# A nanobody against a Kribbella recombinase domain

Let's begin with a tryptophan. It sits on a helix of our target, a resolvase/invertase-type recombinase catalytic domain-containing protein from Kribbella, near a largely hydrophobic stretch at the end of the chain.

Here is the target: MTSSELYGFLHEDAFTSARQADDARSRMAAFAERWDFRLTKVYAEVGGNASSAFEQLREAVNEHGVPVVVHSAAHLAPYGDVRTILNELEEPSGLPVMASEAY

And here is our starting nanobody: QVQLQESGGGLVQAGGSLRLSCAVSGSTVSNYPMDWYRQAPGKQRELVASLFPNGRTNYADSVKGRFTITRDNAKNTVYLQMNSLKPEDTAVYYCHAVGLRATEEGEPTEYWGQGTQVTVSS

This is the structural model for those sequences.
Amino acid sequence: MTSSELYGFLHEDAFTSARQADDARSRMAAFAERWDFRLTKVYAEVGGNASSAFEQLREAVNEHGVPVVVHSAAHLAPYGDVRTILNELEEPSGLPVMASEAY
Amino acid sequence: QVQLQESGGGLVQAGGSLRLSCAVSGSTVSNYPMDWYRQAPGKQRELVASLFPNGRTNYADSVKGRFTITRDNAKNTVYLQMNSLKPEDTAVYYCHAVGLRATEEGEPTEYWGQGTQVTVSS
Repeated sequence: MTSSELYGFLHEDAFTSARQADDARSRMAAFAERWDFRLTKVYAEVGGNASSAFEQLREAVNEHGVPVVVHSAAHLAPYGDVRTILNELEEPSGLPVMASEAY
Repeated sequence: QVQLQESGGGLVQAGGSLRLSCAVSGSTVSNYPMDWYRQAPGKQRELVASLFPNGRTNYADSVKGRFTITRDNAKNTVYLQMNSLKPEDTAVYYCHAVGLRATEEGEPTEYWGQGTQVTVSS
């Protein structure tokens, strides 16, 4: 049985340093490996580009039905009601959005 | 509240089979990695089987090839099929769920059932 795909999402400018952002990416990769996912794309929102990475994630999830891991649910807050967004991202794959922050 | 309830235990002869059920209420079973643990008299609780979020499974060496963990989302239930049972499998079996779901609020990191007794006679 081959590992299933996983998409990641994080908001890079939510971190106070490049090191914290790198640590978050490393935790996300470790999370995927621990739970036997293949982390094929990380959608990262960077400063100055309003919501384009999030919209790309949304479109890709709807098209391919790939489950999602976020750094934390707080990173979804800029785009609307977090509970609604979590449910929207869950529907195409049937797997709840997961979080790697505590990993 | 999330609650886990085991059933299906009982007395069975060595070489026999049992299927344990873990009914989940208060949430959907697909939200959690699910485990089965067991605890024999005088021993520490040990991991028996795991069902990962992506559907992969893992088993303790002592049960590999004999036990199978599965999930039925329509019934919101996780199963442990136990074949070729041995007296050494005698234990209380516990269902366990690990919370990995992203939430705005905190969520307990794990949930446990009350246990169901399996007794394998020689």

Every structure and binding change I describe is a computational prediction, not an observation. Numbering is sequential along each chain, not by an antibody scheme.

At the start, all three of the binder's CDR loops touch that tryptophan, W35, and CDR3 pairs its backbone with target V97 and A99. Each round mutates the best design so far.

## CDR2 and CDR3

Round 1 is R56->L in CDR2. The arginine forms a salt bridge with target D36 and a hydrogen bond to the backbone of target M1. Adding this mutation should make binding weaker. The variant has no reliable pose, plausibly because leucine can replace neither polar interaction. We keep R56.

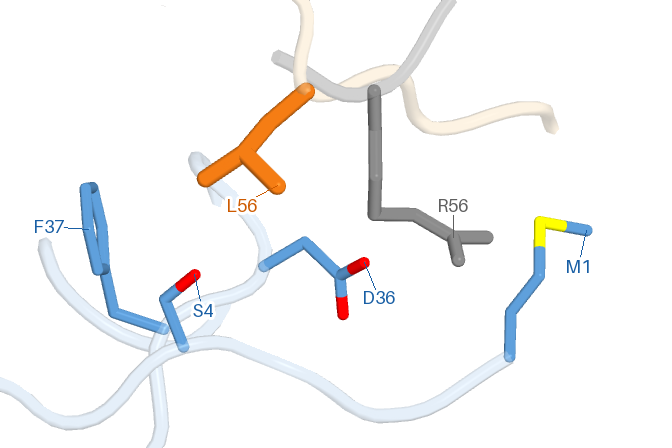
R56->L near target M1 and D36, with the old side chain gray, the new one orange and target residues blue. These views use one predicted model apiece and draw its polar contacts as dashes; the text goes by what most predictions agree on, which may be fewer bonds.

Round 2 pairs G99->N with T109->R, at CDR3 positions with no steady target contact. Versus the best design so far, predicted binding is far stronger. R109 packs against target A102 and hydrogen-bonds to its backbone, while binder R101 loses a salt bridge to target E90. N99 makes no steady contact, though replacing glycine might stiffen the loop. We can't separate their effects here, and both carry forward.

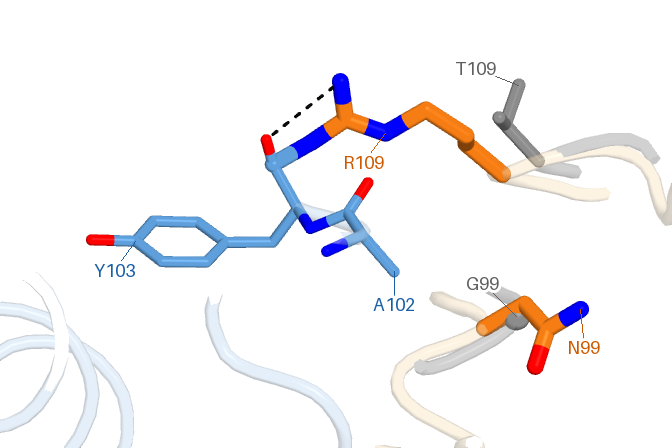
T109->R and G99->N, with target A102 and Y103.

Round 3 is A102->V in the binder's CDR3. This alanine shares a backbone hydrogen bond with target V97 and touches V97, M98 and A99. Against the target, the variant is predicted to perform worse than the best design so far. Valine adds target A73 and L86, but binder E104 loses target V82. Perhaps the extra bulk displaces the neighboring part of the loop. Alanine stays.

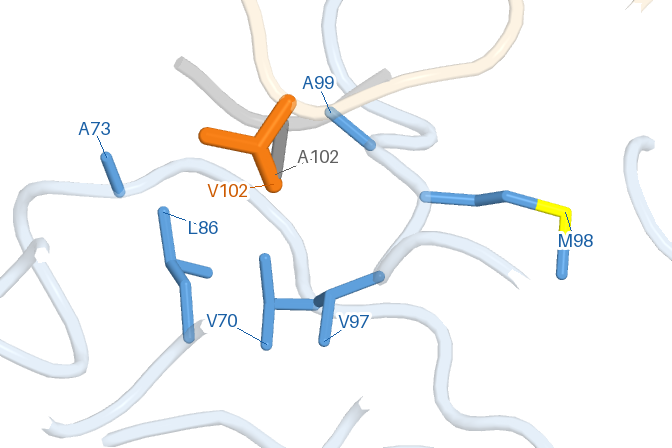
Binder A102->V among target A73, L86, V97 and M98.

## Around the target's D36 and F37

Round 4 combines N31->K in CDR1, which grazes target P96, with N54->D in CDR2, which hydrogen-bonds to the backbone of target D36. Adding the pair should weaken binding. K31 remains peripheral, while D54 trades the hydrogen bond for contact with target L95, and nearby contacts rearrange. Aspartate's side chain cannot donate that bond, which may contribute. We keep neither.

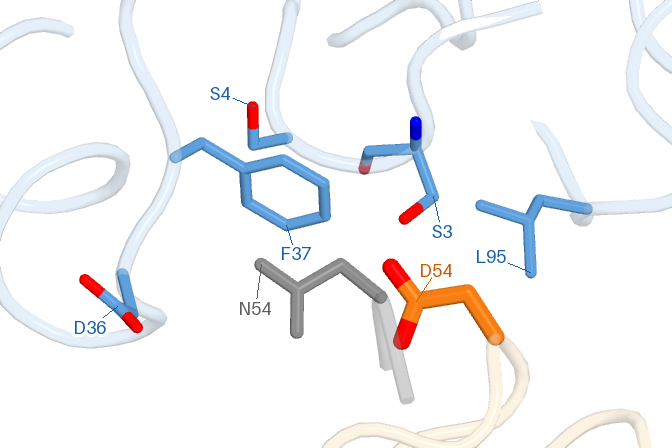
N54->D with target D36, F37 and L95.

Round 5, R56->W, replaces the binder's salt-bridge partner for target D36. Compared with the best design so far, expected binding is far weaker, and no dependable pose emerges. Two different hydrophobic replacements have now lost ground, suggesting that this arrangement benefits from the positive charge. R56 stays.

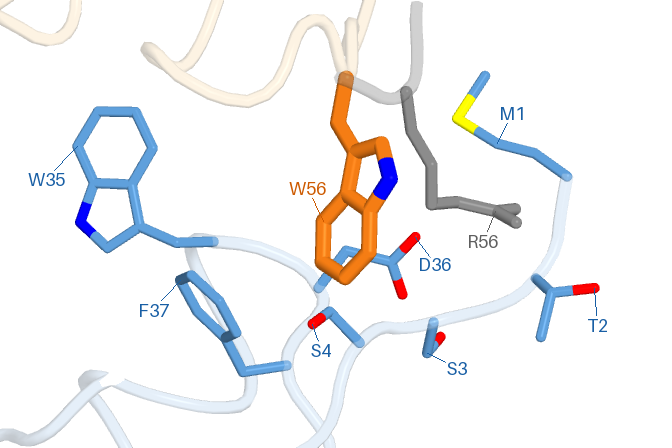
R56->W near target W35, D36 and F37.

Round 6 makes N54->L, R56->E and A102->N in the binder. The first two residues hold target D36, and the third lies along target V97 to A99. This variant is predicted to fare far worse than the best design so far, and cannot be placed with confidence. Glutamate may repel target D36, and asparagine may dislike hydrophobic surroundings, but no single cause is isolated. We drop all three.

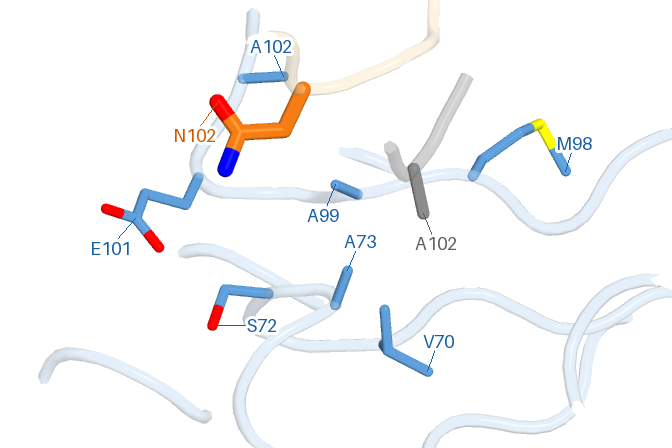
Binder A102->N, laid onto the earlier design's pose, near target A73, M98 and A99.

Round 7 is P53->L in CDR2, where proline rests against target F37. Adding it should make binding far tighter. Leucine keeps that contact and also reaches target L95 and M98. The longer side chain probably fills a hydrophobic patch that proline's compact ring cannot span. L53 carries forward.

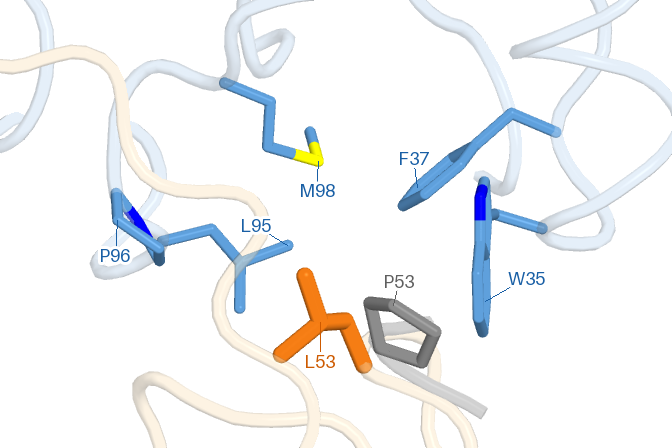
P53->L with target F37, L95 and M98.

## CDR3 along the target's tail and neighboring helix

Round 8 brings T103->M and R109->I. Binder T103 only brushes target A73, while R109 hydrogen-bonds to target A102. Versus the best design so far, the prediction is weaker binding. Methionine reaches target V82 and L86, and isoleucine meets target Y103, but the hydrogen bond goes, as does binder E104's contact with V82. Those losses may outweigh the new packing. Neither mutation stays.

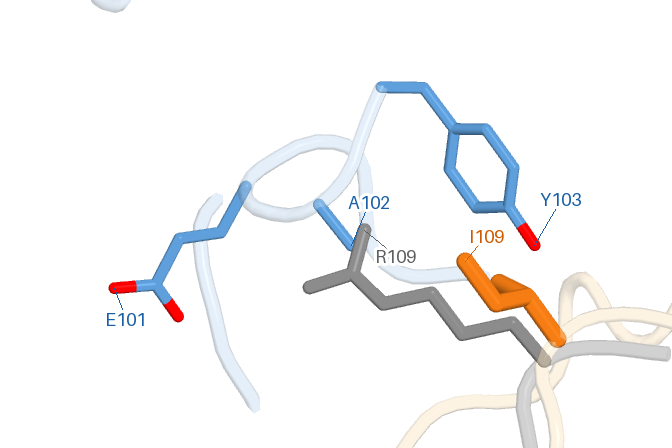
R109->I beside target E101, A102 and Y103.

Round 9 is E104->Q, at a binder residue lying against target V82. The variant is predicted to perform on par with the best design so far. Glutamine keeps the contact, so the charge seems unimportant. Binder R109 also loses its hydrogen bond, at no evident cost. We stay with E104.

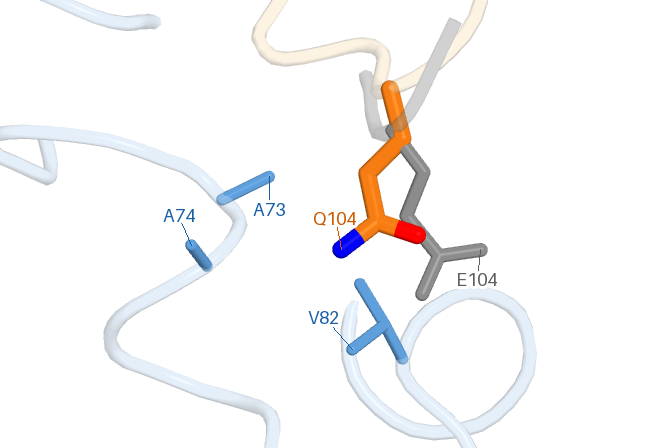
E104->Q with target A73, A74 and V82.

Round 10 makes V98->R and A102->P in the binder. The valine touches target W35 and Y103, and the alanine pairs with the backbone of target V97. Adding these should make binding far weaker. R98 loses Y103, and proline, lacking an amide hydrogen, loses the backbone bond. Either could be costly, and other contacts slip too, although binder R101 regains target E90. We discard both.

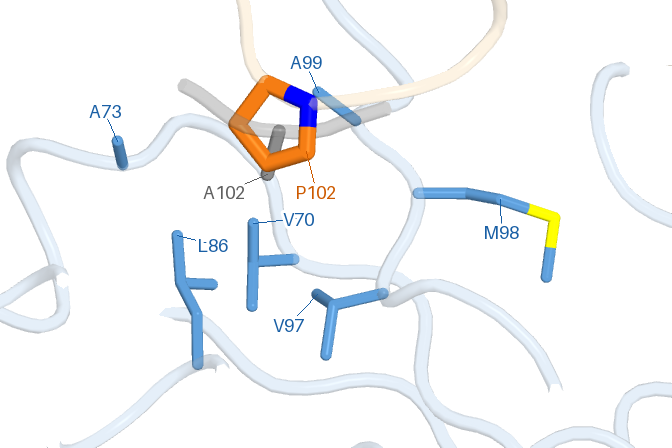
Binder A102->P against target A73, V97, M98 and A99.

Round 11 combines F52->K in CDR2 with V98->F and R109->W. On the target, the phenylalanine touches W35 and D36, the valine W35 and Y103, and the arginine A102. The variant is expected to do worse than the best design so far. F98 keeps its partners and W109 adds target Y103, but K52 hardly reaches the target and binder N54 loses its hydrogen bond. A loosened CDR2 may be responsible. None is kept.

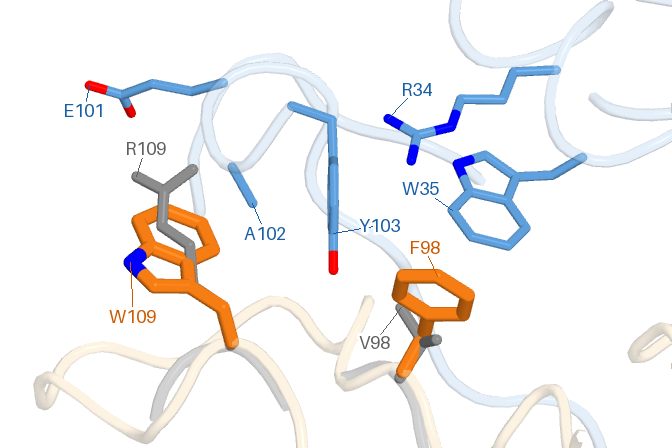
R109->W and V98->F with target W35, A102 and Y103.

Round 12, R109->T, restores the starting residue where arginine contacts target A102. Versus the best design so far, computed binding is about equivalent. Threonine makes a hydrogen bond involving the backbone, now to target Y103. So arginine looks dispensable, hinting that G99->N mattered in round 2, although L53 has arrived since. With no gain, R109 remains.

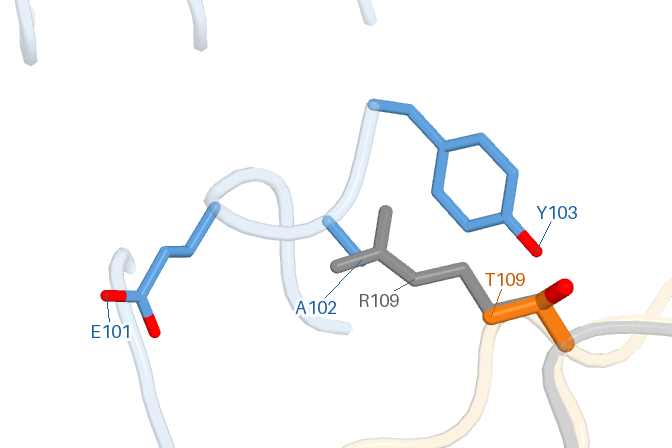
R109->T beside target A102 and Y103.

## The surface from W35 to P96 on the target

Round 13 makes L100->R, A102->V and E104->L in CDR3. On the target, the leucine touches F31, W35, M98 and Y103, the alanine V97 to A99, and the glutamate V82. The variant is predicted to perform better than the best design so far.

R100 loses target Y103 but keeps the rest, including a backbone bond to target A99, presumably packing through its long aliphatic stem. V102 adds target A73 and L86, and L104 meets target R83 and L86. The pose shifts: binder Y32 reaches target W35, binder D35 forms a salt bridge with target R34, and binder F52 leaves its old partners.

Remember that this valine alone is unfavorable in round 3. Its effect may depend on its neighbors and the pose, or the other mutations may outweigh it. All three carry forward.

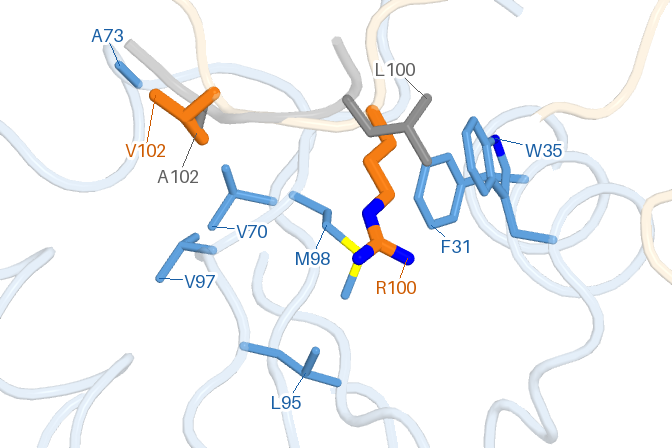
Binder L100->R and A102->V with target F31, W35, A73 and M98.

Round 14 pairs P33->Y in CDR1 with R100->W. The proline sits against target R34 and W35, and the arginine against target F31, W35 and M98. Adding both should make binding far weaker. No convincing pose remains, possibly because two large rings crowd the space around W35. We keep neither.

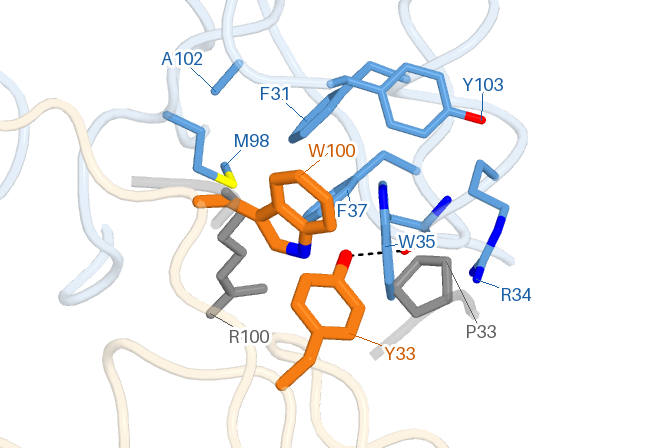
R100->W and P33->Y around target F31, R34 and W35.

Round 15 makes Y32->W, R101->S and V102->Y. The old residues touch, respectively, target W35, target P96, and the target patch around A73, L86 and V97. Set against the best design so far, predicted binding is far weaker. Tyrosine may be too large for valine's place, but without a trustworthy pose, contacts can't settle the cause. All three are dropped.

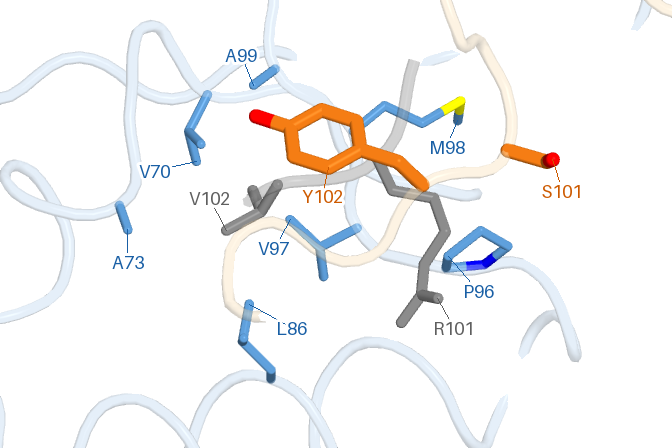
V102->Y and R101->S, laid onto the earlier design's pose, near target A73, L86 and P96.

Round 16 combines R100->W, at the residue lying on target F31, W35 and M98, with L104->Q, at the one touching target R83 and L86. The variant is expected to perform far worse than the best design so far, and its placement is uncertain. Both variants with W100 fare badly, which suggests crowding, though neither tests it alone. R100 and L104 stay.

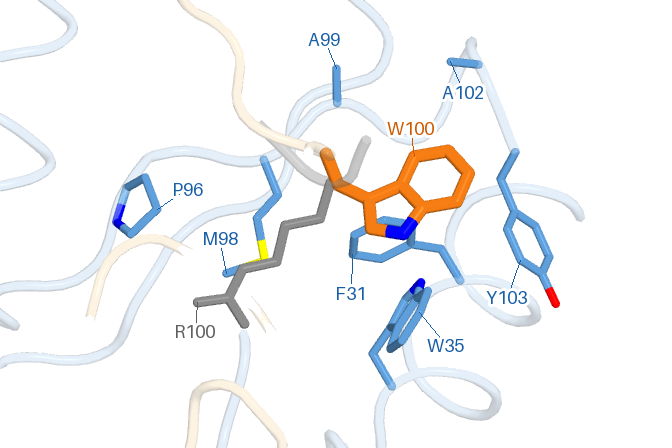
R100->W with target F31, W35 and M98.

Round 17 is R101->G, at a CDR3 residue resting on target P96. Adding this mutation should make binding far weaker. There is no reliable pose to inspect, but glycine removes the packing side chain and may loosen the segment that pairs with the target's backbone. We keep R101.

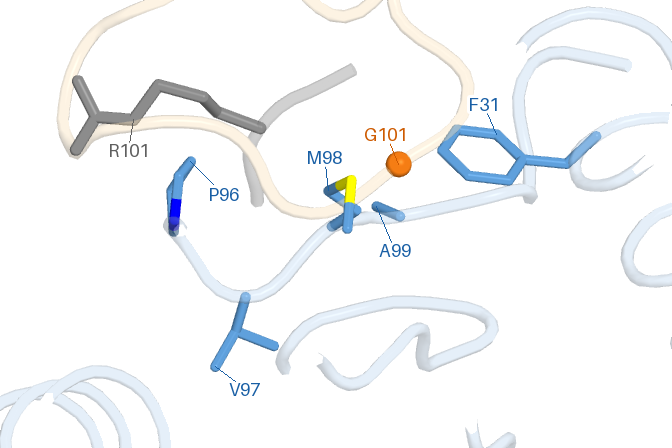
R101->G, laid onto the earlier design's pose, near target P96 and V97.

## The whole interface

The best design overall comes from round 13: QVQLQESGGGLVQAGGSLRLSCAVSGSTVSNYPMDWYRQAPGKQRELVASLFLNGRTNYADSVKGRFTITRDNAKNTVYLQMNSLKPEDTAVYYCHAVNRRVTLEGEPREYWGQGTQVTVSS

It carries P53->L, G99->N, L100->R, A102->V, E104->L and T109->R. It is predicted to bind far better than the start, with a confidently modelled interface.

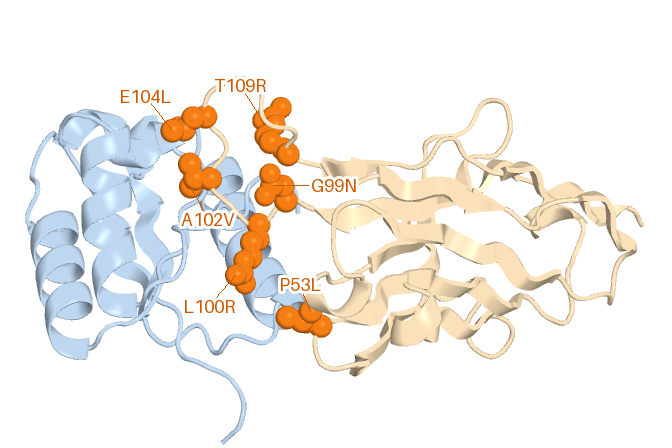
The final complex, with the target pale blue, the binder pale orange and side chains that differ from the start as orange spheres.

So what does this target want? The predictions favor a CDR3 whose positions 100 and 102 pair backbones with target A99 and V97. Leucine or arginine at 100 covers target F31, W35 and M98, and arginine at 101 rests on target P96. Position 102 suits a small hydrophobic residue, with valine favored only alongside R100 and L104, the latter touching target R83 and L86. Asparagine at 99 may help indirectly, while 109 accepts arginine or threonine.

In CDR2, leucine at 53 gives the clearest single predicted gain. In the final pose it lies against target W35 and pairs backbones with target R34, while binder Y32, P33, D35 and F52 gather around that same helix. Binder R56 is favored in the earlier pose, although its salt bridge is absent from the final one.

The predictions disfavor hydrophobic replacements at binder position 56 and glycine at 101. Less certainly, since these come in combinations, they disfavor tryptophan at 100 and proline, asparagine or tyrosine at 102. Above all, they favor hydrophobic packing that fits the available space and leaves the backbone pairing intact.